Side-chain swaps in a minibinder against MJ1627

The target is UPF0179 protein MJ1627 from Methanococcales.

Target sequence: MSKESKITLIGSKLAKTGGEFIYLGEIEECKNCKFKRLCHGNLEVGRKYKIVSVRSANHPCIVHEGGVKVVEVVLADLTIMIESKKALEGVVLNHEPITCDNFDCEYYSFCNSEGIKEGEKYKIKQVLNEKINCPFGNSLKKVIVELVENK

Starting binder sequence: QRRIRILMSYLRLGRTRLFEKVVKEGGKDVKDVTKIVDKIIDAFDKAKVPDDTSNKELEKVAVKAVKKNVPNNKRLQVEGMRATQNALLQI

This is the structural model for those sequences.
């Protein structure tokens, strides 16, 4: 099943096919903007999105220097850490975060990933072969995943 | 300083997200984590940098703020910089 695309506006400097961003929500400066619904109506806060097309027309914006462009976005693939025993290409799993508080760990952001919530389904697209030296001895693998829609 | 004001607005959104995350995790350090983002916001407010300062140079302001305010707390440094990096991607 292909990913559902959504329409939004993004700063013209950021509006490049293949670009990724985390949607942070609406700031106060946007409360009276005529594009507010299109900018902020289609995206979920905290999700990572990938730009898949960019329309050339430029619109003025008080937030983004140089204006905004209309883009199509999909949920971006994520690189996350999971137990090695679960790391099989093509498998659909429910996300079980590795609840590690080792903040000095070079893998911290993969074990404490943004863009995915506990219990959400994902499909493993690729298992990465990087050797993972977990300080606590956990057997882990990095995987590239795509979120699976619950519908 | 339009860009800096906008950056601070995105940092405030990031502070809210971080607060919610820490509360869900049991809430042990919620005040400390939100405080580091507030210190970063304060650093940007006081920096008086030109509006055309690059994102790379703006990131250095945040690095200086975390090193000054939480030199021995890696968690707060990591979470503060994550919030900053996400906010910088918005401007």
């Amino acid at each position: 099943m292909s990913k559902e695309s959504k329409i939004t506006l993004i700063g013209s400097k950021l509006a490049k096919t293949g670009g990724e961003f985390i949607y942070l929500g609406e700031i106060e400066e946007c409360k009276n903007c005529k594009f507010k619904r299109l900018c902020h109506g289609n995206l979920e806060v905290g999700r990572k999105y990938k730009i898949v097309s960019v329309r050339s027309a430029n619109h003025p914006c008080i937030v983004h220097e140089g204006g905004v462009k209309v883009v199509e976005v999909v949920l971006a693939d994520l690189t996350i850490m999971i137990e090695s025993k679960k790391a099989l290409e093509g498998v659909v799993l429910n996300h079980e975060p590795i609840t590690c508080d080792n903040f000095d760990c070079e893998y911290y952001s993969f074990c404490n990933s943004e863009g995915i919530k506990e219990g959400e389904k994902y499909k493993i697209k690729q298992v990465l072969n990087e050797k993972i030296n977990c300080p606590f001895g956990n057997s882990l693998k990095k995987v590239i995943v795509e979120l699976v829609e619950n519908k | 300083q339009r860009r800096i004001r906008i950056l601070m607005s995105y940092l405030r959104l990031g502070r809210t997200r971080l607060f919610e995350k820490v509360v869900k995790e049991g809430g042990k350090d919620v005040k400390d984590v939100t405080k580091i983002v507030d210190k970063i916001i304060d650093a940007f407010d006081k920096a008086k940098v030109p509006d055309d300062t690059s994102n790379k140079e703006l990131e250095k302001v945040a690095v200086k703020a975390v090193k000054k305010n939480v030199p021995n707390n890696k968690r707060l440094q990591v979470e503060g910089m994550r919030a900053t990096q996400n906010a910088l991607l918005q401007i």

All structures and outcomes here are computed rather than measured, with each effect judged by comparing how the predicted interfaces score.

Mutant 1. I6->D + L13->E scores far below the starting binder, which remains the parent sequence. Both positions lie on binder helix 1, where I6 rests against target I27, E29 and V63, and L13 covers the target loop from L24 to I27. The mutant cannot be placed reliably, so its contacts are unknown. Carboxylates are probably a poor match for this nonpolar patch edged with glutamates, though either swap could be responsible.

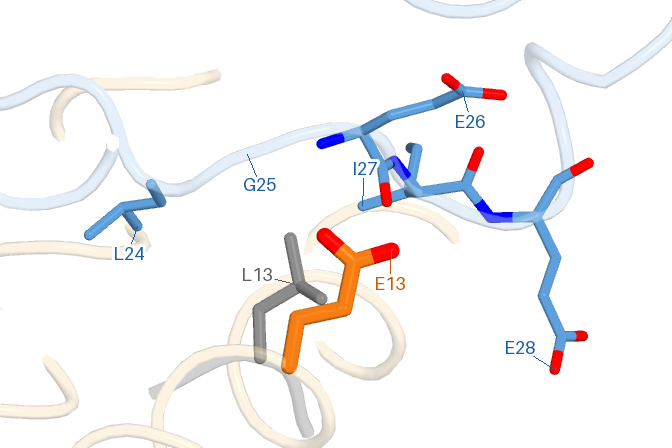
L13->E, with the mutant laid onto the starting pose, showing the old side chain in gray, the new one in orange and target L24 through E28 in blue. In every panel, a dashed line is a polar contact in that particular model; only those that persist from model to model count as bonds in the text.

Mutant 2. R2->I + N86->A is predicted to destabilize the complex and is dropped. On binder helix 1, R2 hydrogen bonds to the backbone of target C61 and I62 and leans on I62, which isoleucine only grazes. On binder helix 4, A86 keeps the contact that N86 makes with target L24 but loses the hydrogen bond to target E114. Both swaps remove polar interactions, and either loss may account for the decline.

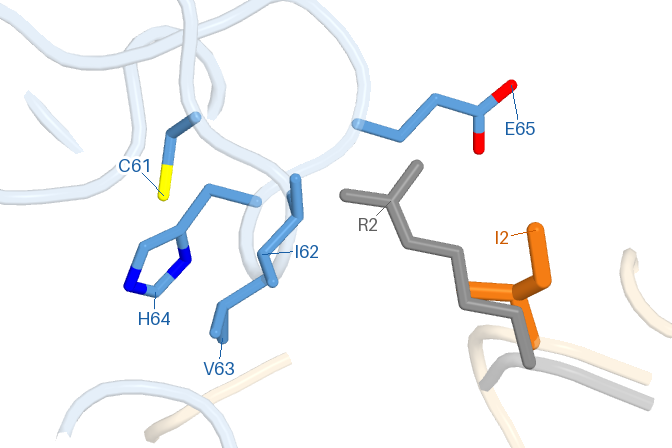
R2->I beside the target segment from C61 to E65.

Mutant 3. R17->E + A87->L comes out behind the parent sequence. Binder R17, on helix 1, forms a salt bridge with target E114, whereas glutamate lies against target V45. Binder position 87, on helix 4, only skims target L24 with either side chain. Binder L13 and N86 also lose their packing on L24, and binder K74 parts from target D104, so the cost may be spread across the interface.

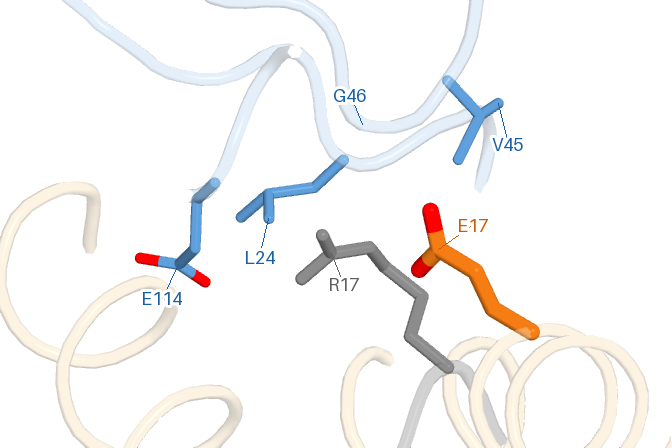
R17->E with target L24, V45, G46 and E114.

Mutant 4. R17->L is predicted to stabilize the complex greatly and is carried into the parent sequence. Leucine gives up the salt bridge to target E114 and settles against target G46. Glycine leaves its backbone exposed, and a compact nonpolar side chain may cover that surface better than a long, charged one. Elsewhere, binder Y10 gains target V63 and binder N86 gains target I22. Binder I6 leaves target I27 and E29, and binder Q90 loses its hydrogen bond to the I22 backbone.

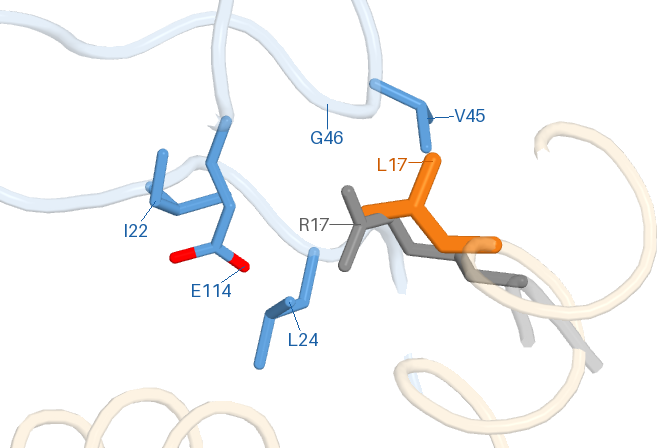
R17->L among target I22, L24, V45, G46 and E114.

Mutant 5. L17->Y is far inferior to the new parent sequence by the score. Tyrosine keeps the contact with target G46 and extends to V45, while binder Q90 picks up target L24. Added contacts do not in themselves explain such a drop. One possibility is that the rigid ring and its hydroxyl fit this site less well than leucine does.

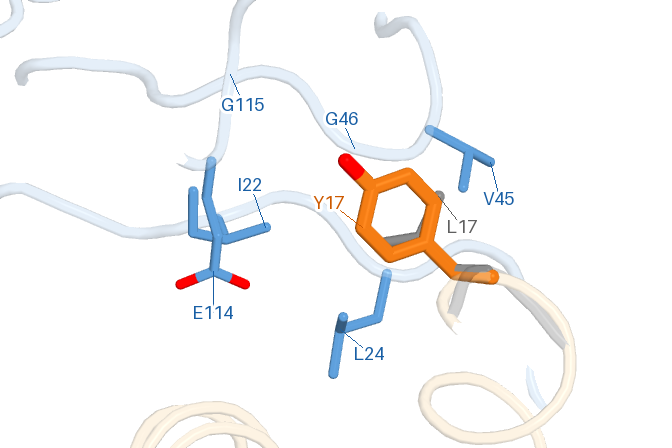
L17->Y with target residues including V45, G46 and E114.

Mutant 6. N86->R scores far below the parent sequence. Binder N86 sits against target I22 and L24 and hydrogen bonds to target E114. Arginine keeps L24, lies along E114 and forms a salt bridge with it, but loses I22. Binder I6, L17 and Q90 also gain packing, to no net benefit. The short amide seems better suited to serving both the nonpolar patch and the nearby carboxylate.

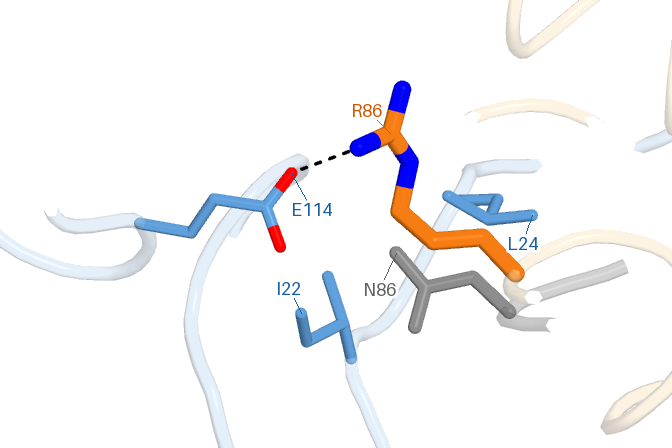
N86->R next to target I22, L24 and E114.

Mutant 7. L18->A comes out about level with the parent sequence and is not kept. Neither side chain at this helix 1 position makes a lasting contact with the target, which probably explains the tolerance. Farther off, binder N73 meets target F103, and binder K74 trades its packing on F103 for a hydrogen bond between their backbones.

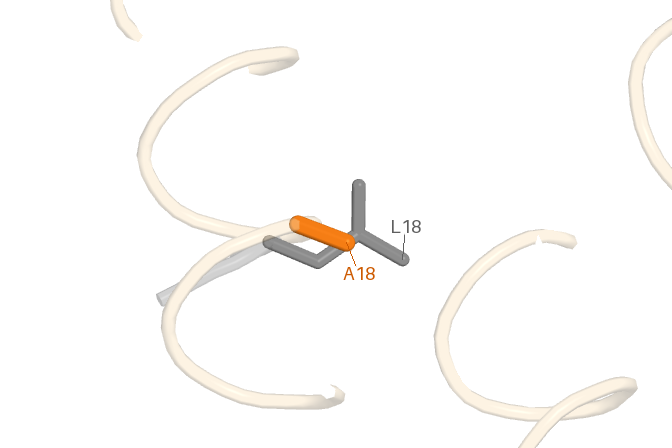
L18->A, with no target residue near enough to draw.

Mutant 8. G14->A + I36->A is superior by the score, and both swaps join L17 in the parent sequence. Binder position 14, on helix 1, only brushes target L24 before and after, and position 36, on helix 2, has no regular target partner. The contacts therefore do not explain the gain. Alanine favors a helix more than glycine does and might steady helix 1, but neither swap is tested alone.

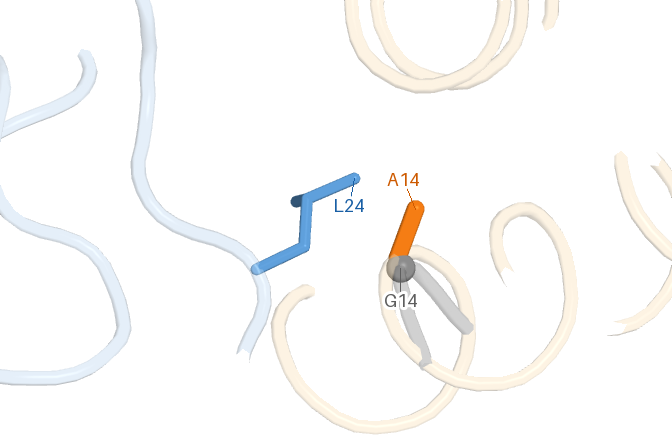
G14->A near target L24.

Mutant 9. R2->K scores about the same as the updated parent sequence, so R2 stays. In this background binder R2 makes only glancing contact with target I62, while lysine rests on I62 and hydrogen bonds to its backbone. Binder K74 adds a backbone hydrogen bond to target F103, and binder R82 reaches target S109. The two long, basic side chains appear interchangeable here.

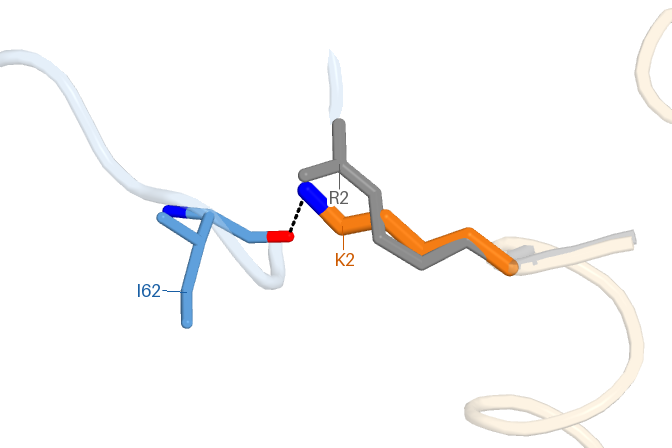
R2->K beside target I62.

Mutant 10. Q85->K leaves the prediction essentially unchanged and is not carried forward. Although it neighbors binder N86 on helix 4, position 85 does not consistently engage the target as either glutamine or lysine, so the added charge presumably has no partner there. A new hydrogen bond from binder R75 to target Y108 brings no evident advantage.

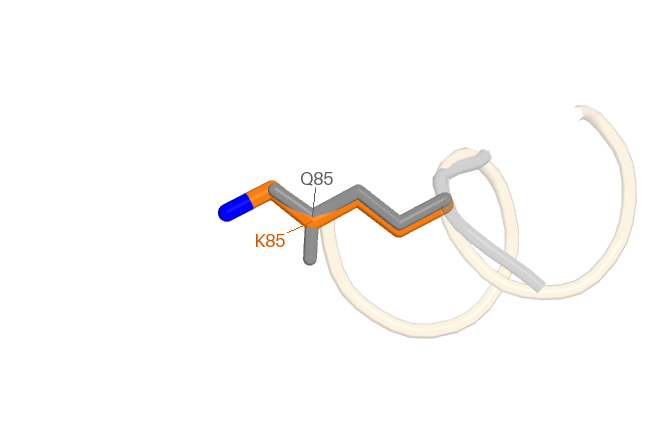
Q85->K, with no target residue within drawing range.

Mutant 11. E25->Q + T84->I is predicted to destabilize the complex severely. Binder E25, on helix 1, has a faint contact with target P97 that glutamine lacks, and position 84, on helix 4, has no persistent target contact in either form. Binder R75 loses its packing on target Y108, while binder L89 gains target L14 and binder K24 moves away from the like charge of target K117. Direct contacts at the swapped sites explain little, which suggests an indirect effect on how the helices sit.

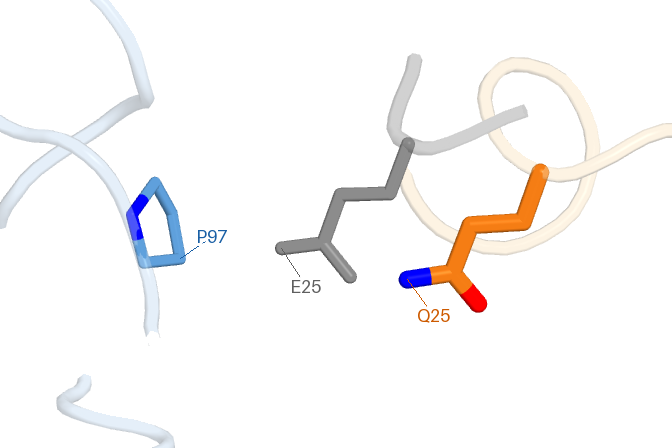
E25->Q near target P97.

Mutant 12. L17->A comes out behind the parent sequence. Alanine no longer reaches target G46, and the contacts of binder L13 with target L24 and binder R75 with target Y108 also disappear. New contacts from binder R2, V78 and Q90 do not make up the difference. Taken with the arginine and tyrosine results, this suggests that position 17 needs a nonpolar side chain of intermediate size.

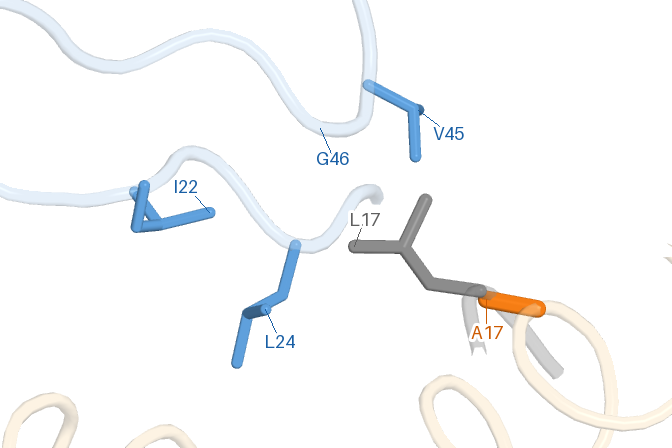
L17->A with target I22, L24, V45 and G46.

Mutant 13. K56->D is on a par with the parent sequence by the score, and K56 is retained. This position on binder helix 3 holds no stable contact with the target before or after the swap, a likely reason why even a charge reversal makes so little difference.

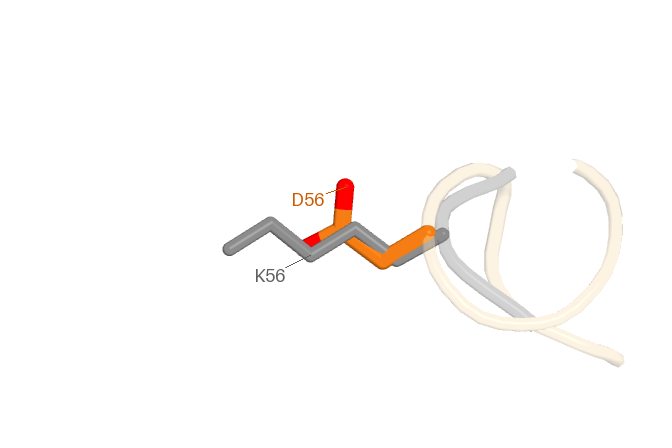
K56->D, with no target residue close enough to appear.

Mutant 14. L17->R + N86->Q scores far below the parent sequence. Binder R17 recovers its salt bridge to target E114 and lies on target V45 in place of G46. Binder Q86 keeps the contact with target L24 and the hydrogen bond to E114 but loses target I22, as arginine does in mutant 6. Binder R75 and L89 also come away from target Y108 and F21, respectively. Undoing mutant 4 probably contributes, but the share due to glutamine is unknown.

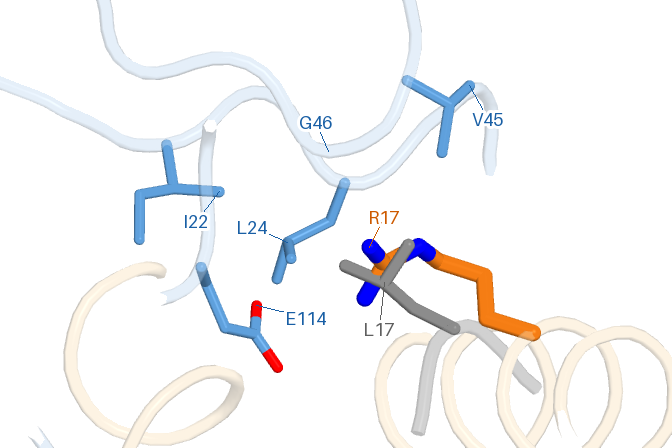
L17->R among target I22, L24, V45, G46 and E114.

Mutant 15. R75->E is inferior to the parent sequence by the score. On binder helix 4, R75 lies against the aromatic rings of target F103 and Y108, whereas glutamate reaches only F103. Arginine's length and flat, positive end group generally suit aromatic surfaces, so the shorter reach, the reversed charge or both may be at fault.

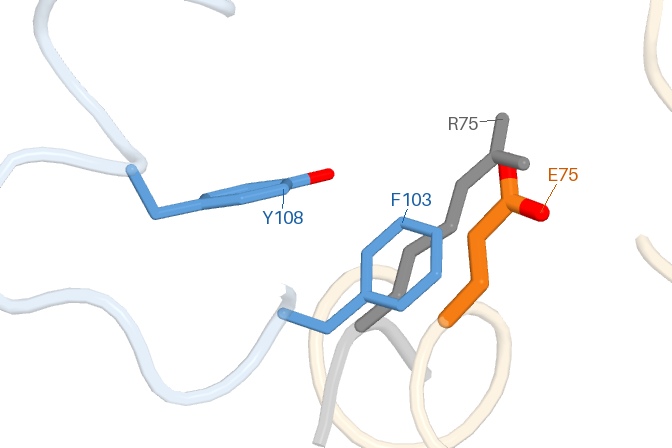
R75->E beside target F103 and Y108.

Mutant 16. K48->G + T84->I comes out far behind the parent sequence. Neither binder position 48, in a loop, nor position 84 keeps up a target contact before or after. Binder R75 again loses target Y108, although binder L17 gains target V45 and binder V78 gains target F103. Because T84->I also occurs in mutant 11, it is a suspect, perhaps acting through the binder's own fold. It is not isolated, however, and glycine could also loosen the loop.

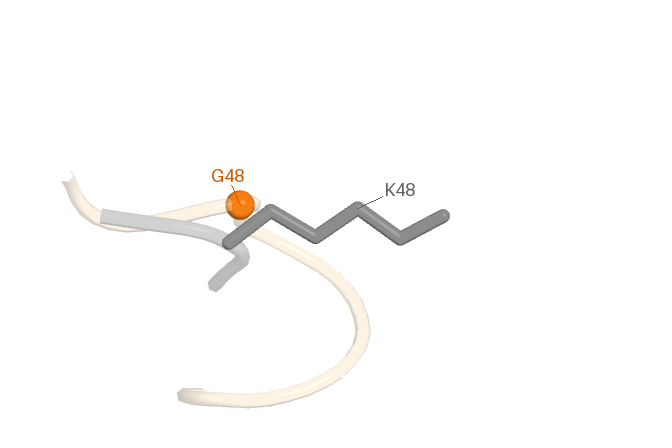
K48->G, with no target residue near enough to show.

Mutant 17. R2->I + A87->L is predicted to destabilize the complex strongly. Binder positions 2 and 87 remain in marginal contact with target I62 and L24, respectively. The losses appear elsewhere: binder L17, R75 and N86 separate from target G46, Y108 and I22, in that order, even as binder V78 and Q90 gain packing. Extra bulk at position 87 might shift the helices, but the two swaps cannot be told apart here.

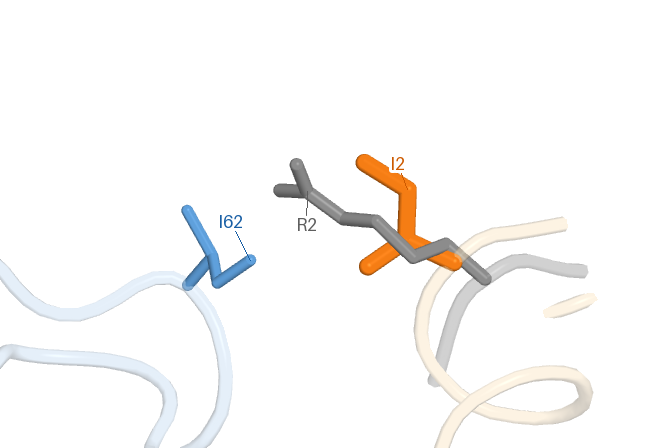
R2->I next to target I62.

Mutant 18. N55->Y scores roughly even with the parent sequence and is not adopted. Binder N55, on helix 3, has no settled target contact, while tyrosine extends to target K13. Binder L13 meanwhile loses its contact with target E26. The gain and loss may cancel, or both may be minor.

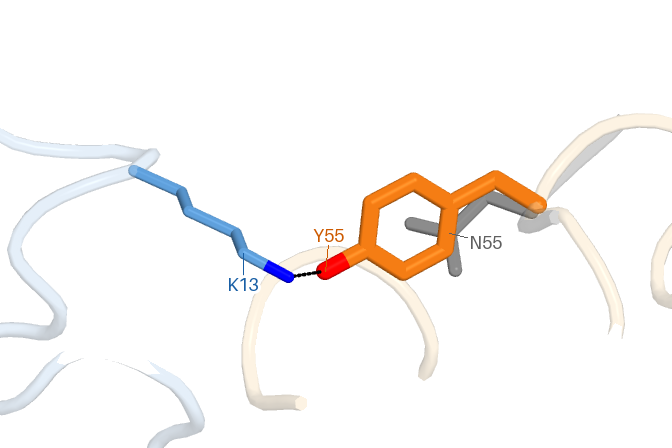
N55->Y beside target K13.

The best design overall is mutant 8, which carries G14->A + R17->L + I36->A. It scores far above the starting binder, and its interface is predicted with confidence.

Final binder sequence: QRRIRILMSYLRLARTLLFEKVVKEGGKDVKDVTKAVDKIIDAFDKAKVPDDTSNKELEKVAVKAVKKNVPNNKRLQVEGMRATQNALLQI

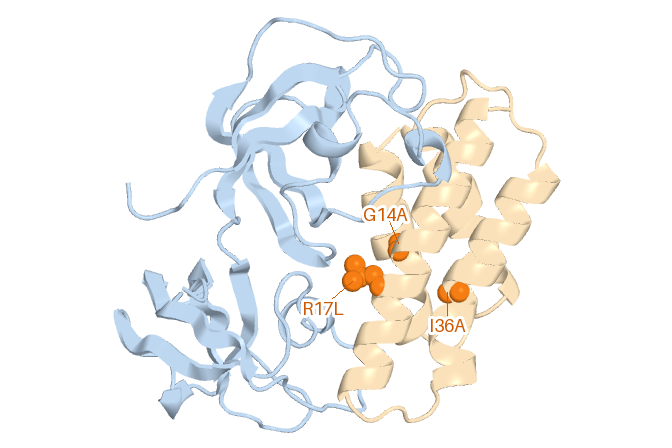
The whole final complex, with the target in pale blue, the binder in pale orange and the side chains that differ from the start as orange spheres.

The predictions favor a binder that meets this target with helices 1 and 4. Helix 1 supplies mostly nonpolar packing: binder I6, S9, Y10 and L13 together cover target L24 through I27 and V63. The clearest preference is for leucine at binder position 17, against target G46, where alanine scores lower and arginine and tyrosine far lower. Alanines at binder positions 14 and 36 are favored as a pair.

On helix 4, the predictions favor a long, basic side chain at position 75 across target F103 and Y108, and the short amide of N86, which touches target I22 and L24 while hydrogen bonding to E114. The modelled interface also includes salt bridges from binder K74 and R82 to target D104 and E114, respectively. Binder V78 and E79 meet target Y108, binder L89 rests on target F21, and the backbone of binder Q90 hydrogen bonds to target H64, although none of these supporting positions is tested by a swap.

The predictions argue against placing acids at binder positions 6 and 13 together, putting glutamate at 75, or trading the packing at 17 or 86 for a salt bridge to target E114. R2->I, T84->I and A87->L warrant caution, since each appears only in double mutants that score lower. The single swaps tried at binder positions 18, 55, 56 and 85, like lysine at position 2, are tolerated but offer no predicted gain.